Interviewer: The target is a bacterial Dabb family protein: MSIRHVVLFSFKPATDADLIQRLIDELNALPSVIDEINEWTIVEHVGRRDYAAQFAIIASFDSLDAVNRYLAHPAHVRVVEQALPWIDNLLEHDHPLPSARATRGG

The starting nanobody, numbered sequentially, is: QVQLQESGGGLVQAGGSLRLSCAASGSIDSNLMQGWYRQAPGKQRELVAVIVEEVTNYADSVKGRFTISRDNAKNTVYLQMDSLRPEDTAVYYCNAILRNQQLEVYWGQGTQVTVSS

Folding the sequences together gives this model.
Amino acid sequence: MSIRHVVLFSFKPATDADLIQRLIDELNALPSVIDEINEWTIVEHVGRRDYAAQFAIIASFDSLDAVNRYLAHPAHVRVVEQALPWIDNLLEHDHPLPSARATRGG
Amino acid sequence: QVQLQESGGGLVQAGGSLRLSCAASGSIDSNLMQGWYRQAPGKQRELVAVIVEEVTNYADSVKGRFTISRDNAKNTVYLQMDSLRPEDTAVYYCNAILRNQQLEVYWGQGTQVTVSS
């Protein structure tokens, strides 16, 4: 059962913008080294509401087990370790996608 | 808050085995990312093994020799180290990363493993 994996997160106030960009770039490199990732996008919040998360990761995987393999992948662990000191908040949500035929066009 | 305490380190001859334990205080749920790292003198700390729920992964240098496991009833993560080599000599650290709203990391104080040739 395919899974959509969503992460809403924000960096601590006054986190350096160049550091944020480097961390986002490292996150965006993960699909090239982690085979379990089927879809991947990171998008920034638009607007000025202070309660909104700054970023969203929207990804998909073939199963919940594949999500767990991604989480345990050394490349992912390395990025998380680098980002941890700067994360203000993070919410994670996984849900099943419609049938595999509907999610991948094939 | 989570506090981590390692045990099980020591001196062992090459080819021998050790089992490290990392006991956690507080609640550990299935979303917790837990791992073992090691640092030899003069070297950078490196990832050895990681466990997320029931999924495990290992550094290439220890695959097939080391096994990470978790006992949820005891809030304890283990590192079984078999076929030990002198290059495995290091201080071993456990960590736990809580994937809650603040994404917190906790480290143990480390346990020495020394493998004599």

Designer: Every structure and outcome here comes from a prediction model, not from measurement.

Interviewer: The first round changes the binder's L to D at position 32, N to G at 57 and Q to G at 101. Is binding better?

Designer: L32 in CDR1 has no steady contact, N57 in CDR2 rests on target A72 and P74, and Q101 in CDR3 touches target L91 and hydrogen-bonds to L90, backbone to backbone. Predicted binding is far better, making this the reference. D32 remains uninvolved, G57 only grazes the target, and G101 keeps the backbone bond. Binder M33 gains V77, and R45 forms a salt bridge with target E81 as Y37 loses its hydrogen bond there. No single replacement can take the credit.

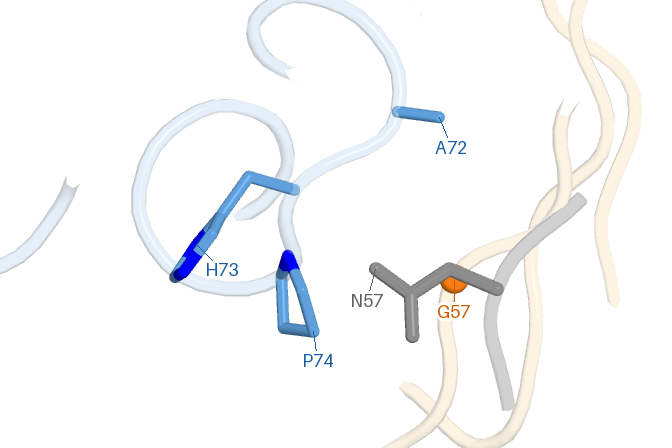
N to G at position 57 beside target A72, H73 and P74, with the old side chain gray, the new orange and the target blue. Here and below, any dashes link polar atoms that lie close in one sampled model; a bond that most other predictions lack is treated as absent in the text.

Interviewer: How does T to D at position 56, G to W at 57 and I to A at 97 rank?

Designer: T56 and G57 skim target A72, while I97 in CDR3 meets target L84. The reference is predicted to bind far more strongly. The variant has no reliable placement, so crowding by tryptophan or lost hydrophobic contact are only guesses.

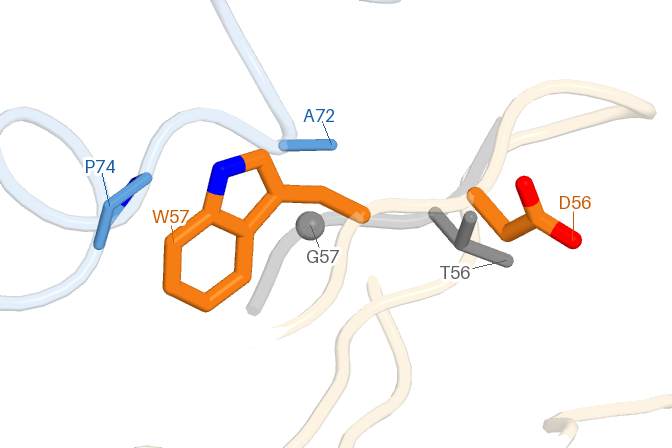
Replacements at 56 and 57 near target A72 and P74.

Interviewer: Do Q to K at position 102 and V to S at 105 make a better binder?

Designer: In CDR3, Q102 brushes target D88 and N89, and V105 leans on L84. Yes, predicted better, and both carry forward. K102 and S105 touch D88 and L84 only lightly. Lysine may suit the nearby acid, though no salt bridge appears.

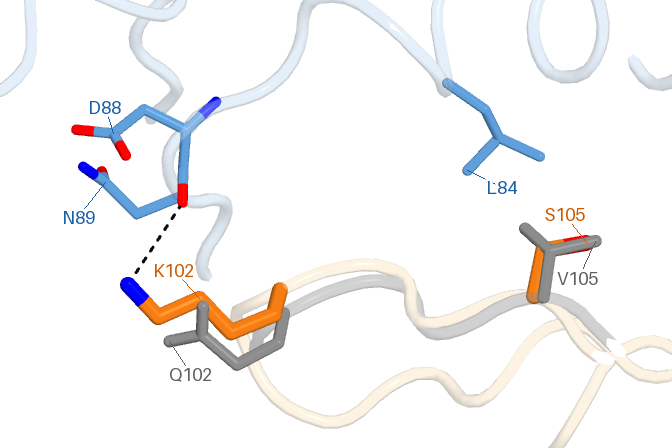
Replacements at 102 and 105 near target L84, D88 and N89.

Interviewer: Is V to L at position 50, Y to M at 58 and L to I at 103 favourable?

Designer: In CDR2, V50 contacts target A72 and V77, and Y58 grazes P74. L103 in CDR3 nestles against target L84, I87 and L90. The prediction is very unfavourable, with no dependable pose. Side-chain shape may matter as much as hydrophobicity, but the cause is unresolved.

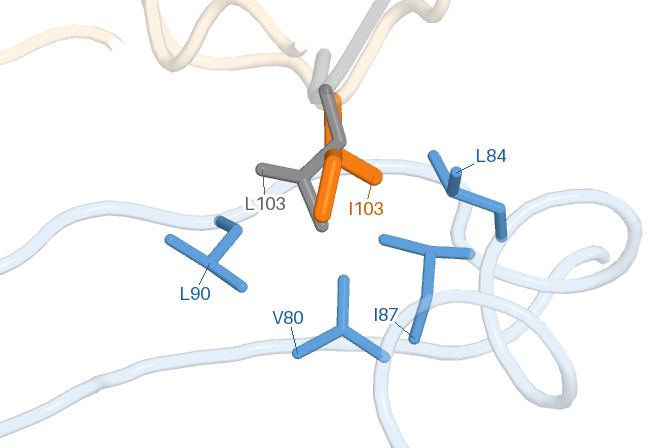
L to I at position 103 near target V80, L84, I87 and L90.

Interviewer: Do R to V at position 99 and K to R at 102 help or hurt?

Designer: R99 in CDR3 makes a salt bridge with target E92, and K102 skims D88. They hurt, in the prediction. V99 merely brushes L90, and R102 makes only faint contacts. Losing the charge pair is the likelier cause.

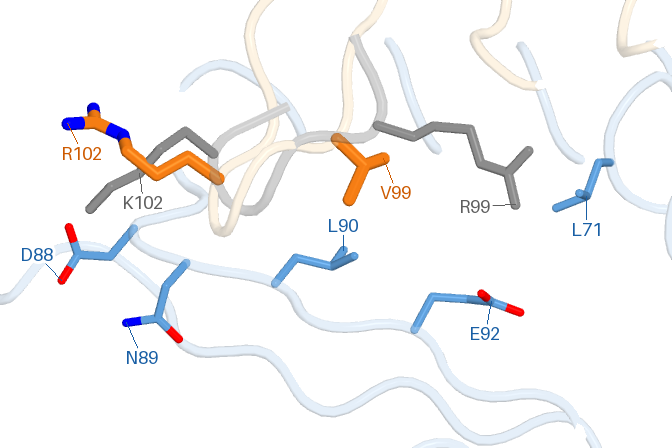
Replacements at 99 and 102 near target D88, N89, L90 and E92.

Interviewer: What is the net effect of G to P at position 57 and R to K at 99?

Designer: G57 lies lightly by target A72 and P74, and R99 pairs with E92. A large predicted loss. K99 keeps the salt bridge and P57 rests on A72, but binder M33 and L47 both lose target V77. Proline's rigid backbone may shift the fit, though lysine could contribute.

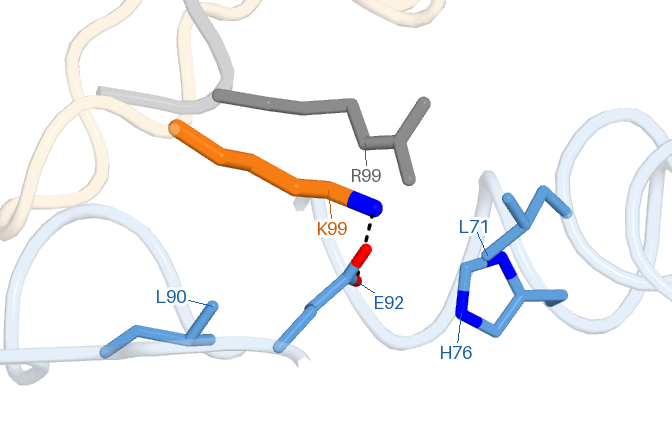
R to K at position 99 near target L90 and E92.

Interviewer: Is binding better after S to E at position 105?

Designer: S105 just reaches target L84. Not better; essentially unchanged in the model, so serine stays. E105 lies against L84 and binder Y37 regains its hydrogen bond to E81, but repulsion between E105 and target E81 may cancel those gains.

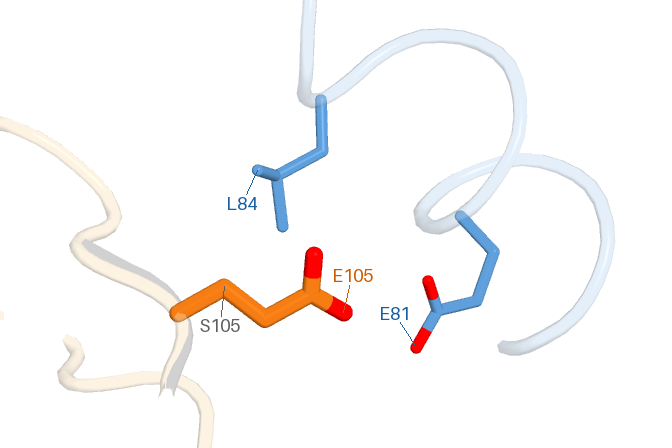
S to E at position 105 near target E81 and L84.

Interviewer: Rank Y to N at position 58, I to D at 97 and S to G at 105 against the reference.

Designer: Y58 grazes target P74, while I97 meets L84 firmly and S105 lightly. The reference is predicted far stronger. N58 still grazes P74, D97 hardly reaches L84, G105 loses contact, and binder V52 leaves target L71 and A72. A carboxylate beside leucine is a plausible culprit.

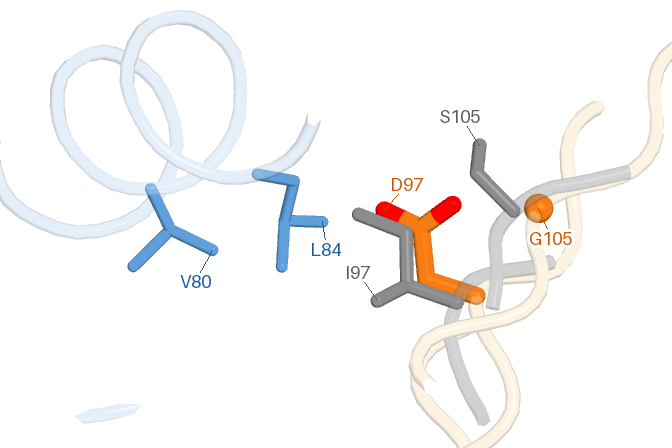
Replacements at 97 and 105 near target V80 and L84.

Interviewer: Is S to F at position 105 predicted to improve binding?

Designer: Serine offers only that light touch on target L84. No, predicted worse, although F105 lies against both L84 and P85. The added contacts don't explain it; perhaps the ring fits awkwardly.

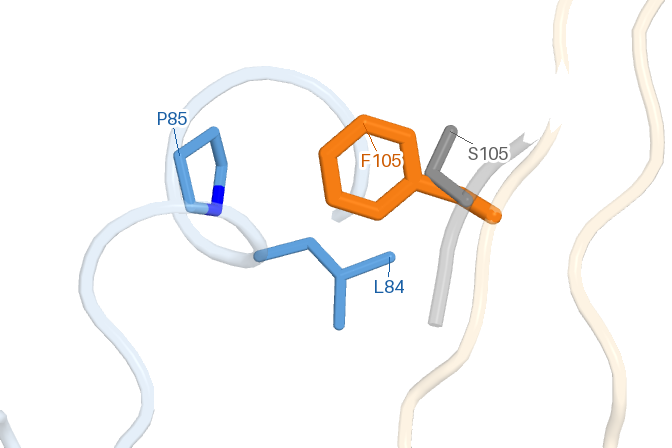
S to F at position 105 near target L84 and P85.

Interviewer: Is V to Y at position 50, V to I at 55 and G to N at 101 favourable?

Designer: V50 meets target A72 and V77, V55 in CDR2 meets N68 and R69, and G101 bonds to L90's backbone. Unfavourable, by prediction. The binder adopts a different pose: Y50 hydrogen-bonds to target D65 and N68, I55 makes only glancing contacts, and N101 lacks the backbone bond. Tyrosine may be too large for the original arrangement.

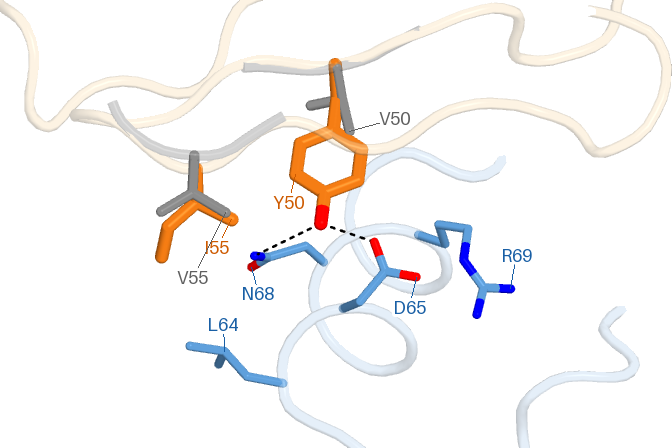
Replacements at 50 and 55 near target L64, D65, N68 and R69, with the old binder laid onto the new pose.

Interviewer: Does R to N at position 99 help or hurt?

Designer: R99 supplies the bridge to target E92. It hurts predicted binding greatly. N99 hydrogen-bonds to L90's backbone instead, apparently a poor substitute for a long, charged side chain.

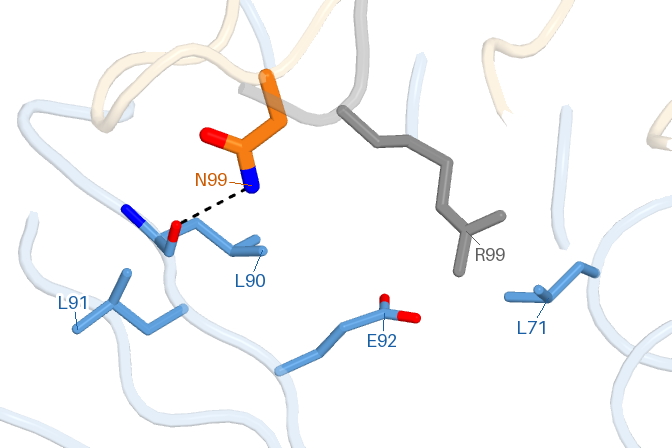
R to N at position 99 near target L90 and E92.

Interviewer: What is the net effect of V to E at position 52?

Designer: V52 in CDR2 sits against target L71 and A72. A large computed loss. E52 scarcely reaches L71, and binder R99 loses its bridge to E92. A charge on this nonpolar patch probably unsettles the wider interface.

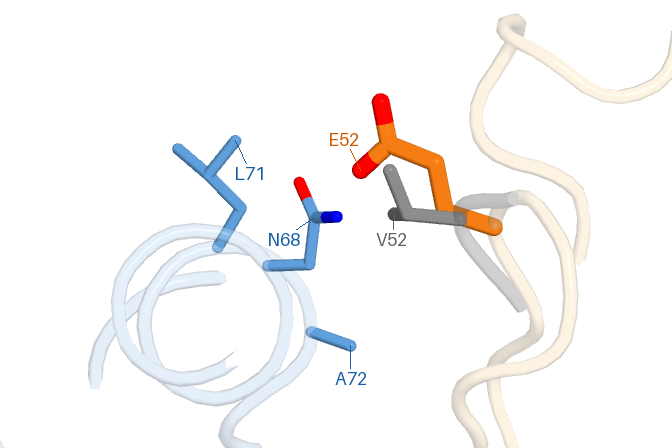
V to E at position 52 near target N68, L71 and A72.

Interviewer: Is binding better after L to D at position 103?

Designer: L103 covers target L84, I87 and L90. No, it is predicted far worse. D103 retains only L84, probably because a short, charged side chain cannot cover that hydrophobic cluster.

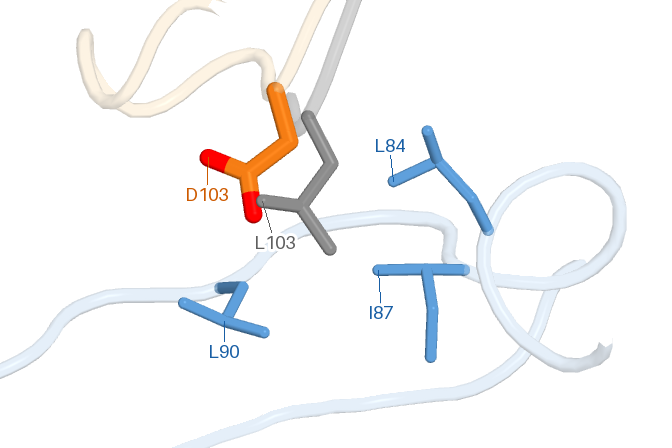
L to D at position 103 near target L84, I87 and L90.

Interviewer: How does I to A at position 97 with R to Y at 99 rank?

Designer: I97 touches target L84, and R99 pairs with E92. The reference is predicted far stronger. A97 has no steady contact, Y99 only brushes L90, and binder L103 loses L90. Both the lost packing and the lost salt bridge probably count.

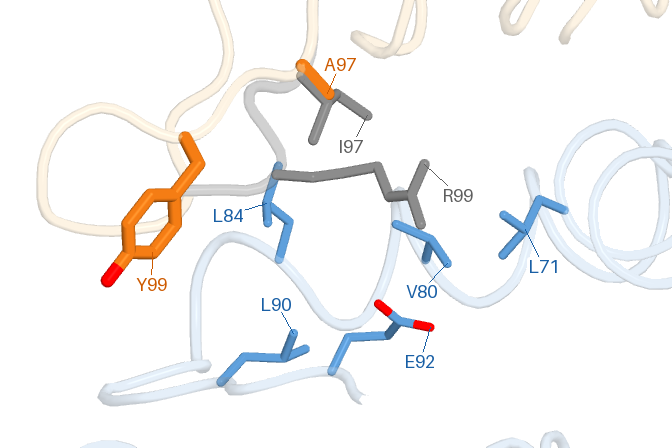
Replacements at 97 and 99 near target L84, L90 and E92.

Interviewer: Does V to A at position 55 give a better binder?

Designer: V55 rests against target N68 and R69. Yes, predicted better, and it becomes the reference. A55 keeps both contacts, so they don't explain the gain. A smaller side chain may sit more easily against this helix.

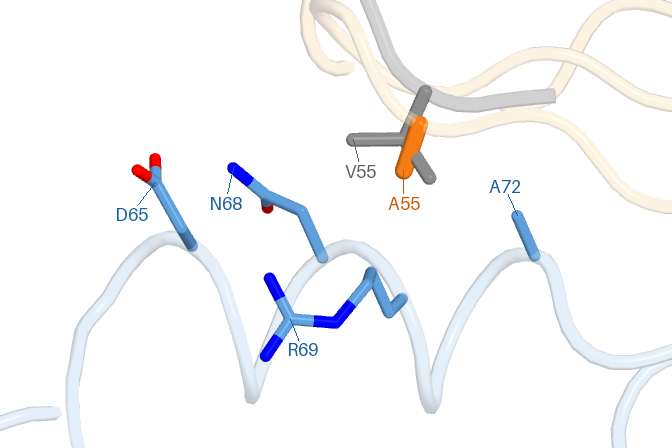
V to A at position 55 near target N68 and R69.

Interviewer: Is M to I at position 33 favourable?

Designer: M33 in CDR1 contacts target V77. The prediction is neutral, and methionine stays. I33 only skims H76 and V77, suggesting that this contact tolerates some loosening.

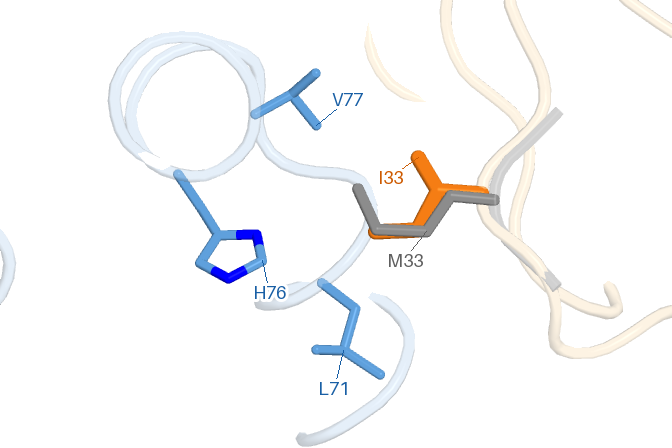
M to I at position 33 near target H76 and V77.

Interviewer: Does R to S at position 99 help or hurt?

Designer: R99 still pairs with target E92. It hurts predicted binding. S99 makes no steady contact, presumably being too short and lacking the charge.

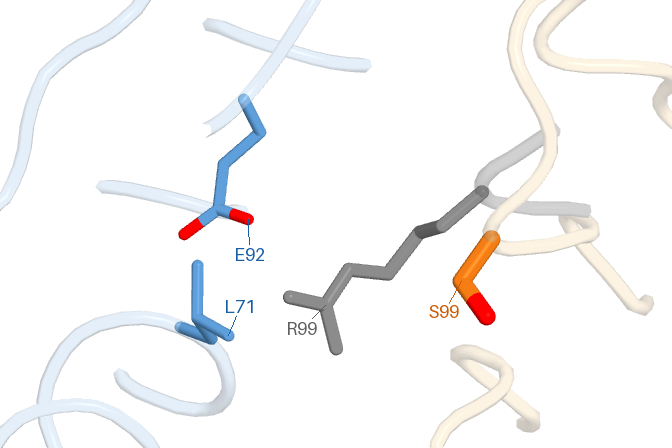
R to S at position 99 near target L71 and E92.

Interviewer: Which design comes out best overall?

Designer: The one carrying D32, A55, G57, G101, K102 and S105, predicted to bind far better than the start, with a confidently modelled interface: QVQLQESGGGLVQAGGSLRLSCAASGSIDSNDMQGWYRQAPGKQRELVAVIVEEATGYADSVKGRFTISRDNAKNTVYLQMDSLRPEDTAVYYCNAILRNGKLESYWGQGTQVTVSS

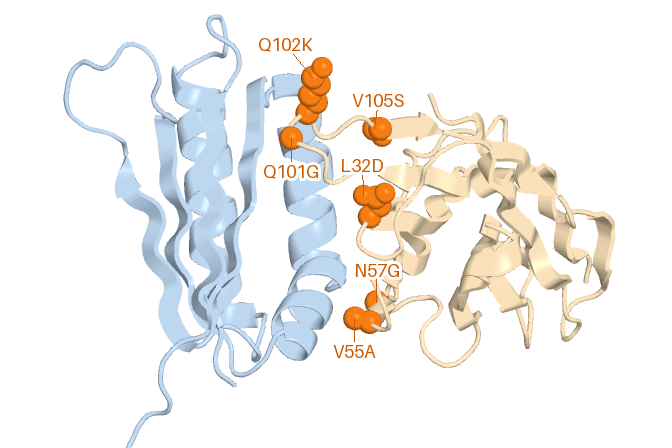
The final complex, target pale blue and binder pale orange, with side chains that differ from the start as orange spheres.

Interviewer: What does this target want from a binder?

Designer: The predictions favour hydrophobic side chains against its helical face: binder V50 and V52 over target L71, A72 and V77, I97 against L84, and L103 against L84 and L90. Framework L47 and Y37 add contacts with V77 and E81. Along the target's strand, they favour R99 pairing with E92 and a backbone hydrogen bond from position 101 to L90. Small residues suit 55 and, on evidence from combined replacements, 57 and 101. Avoid acids at 52, 103 and probably 97, neutral residues at 99, and phenylalanine at 105. Extra contact alone does not reliably improve predicted binding.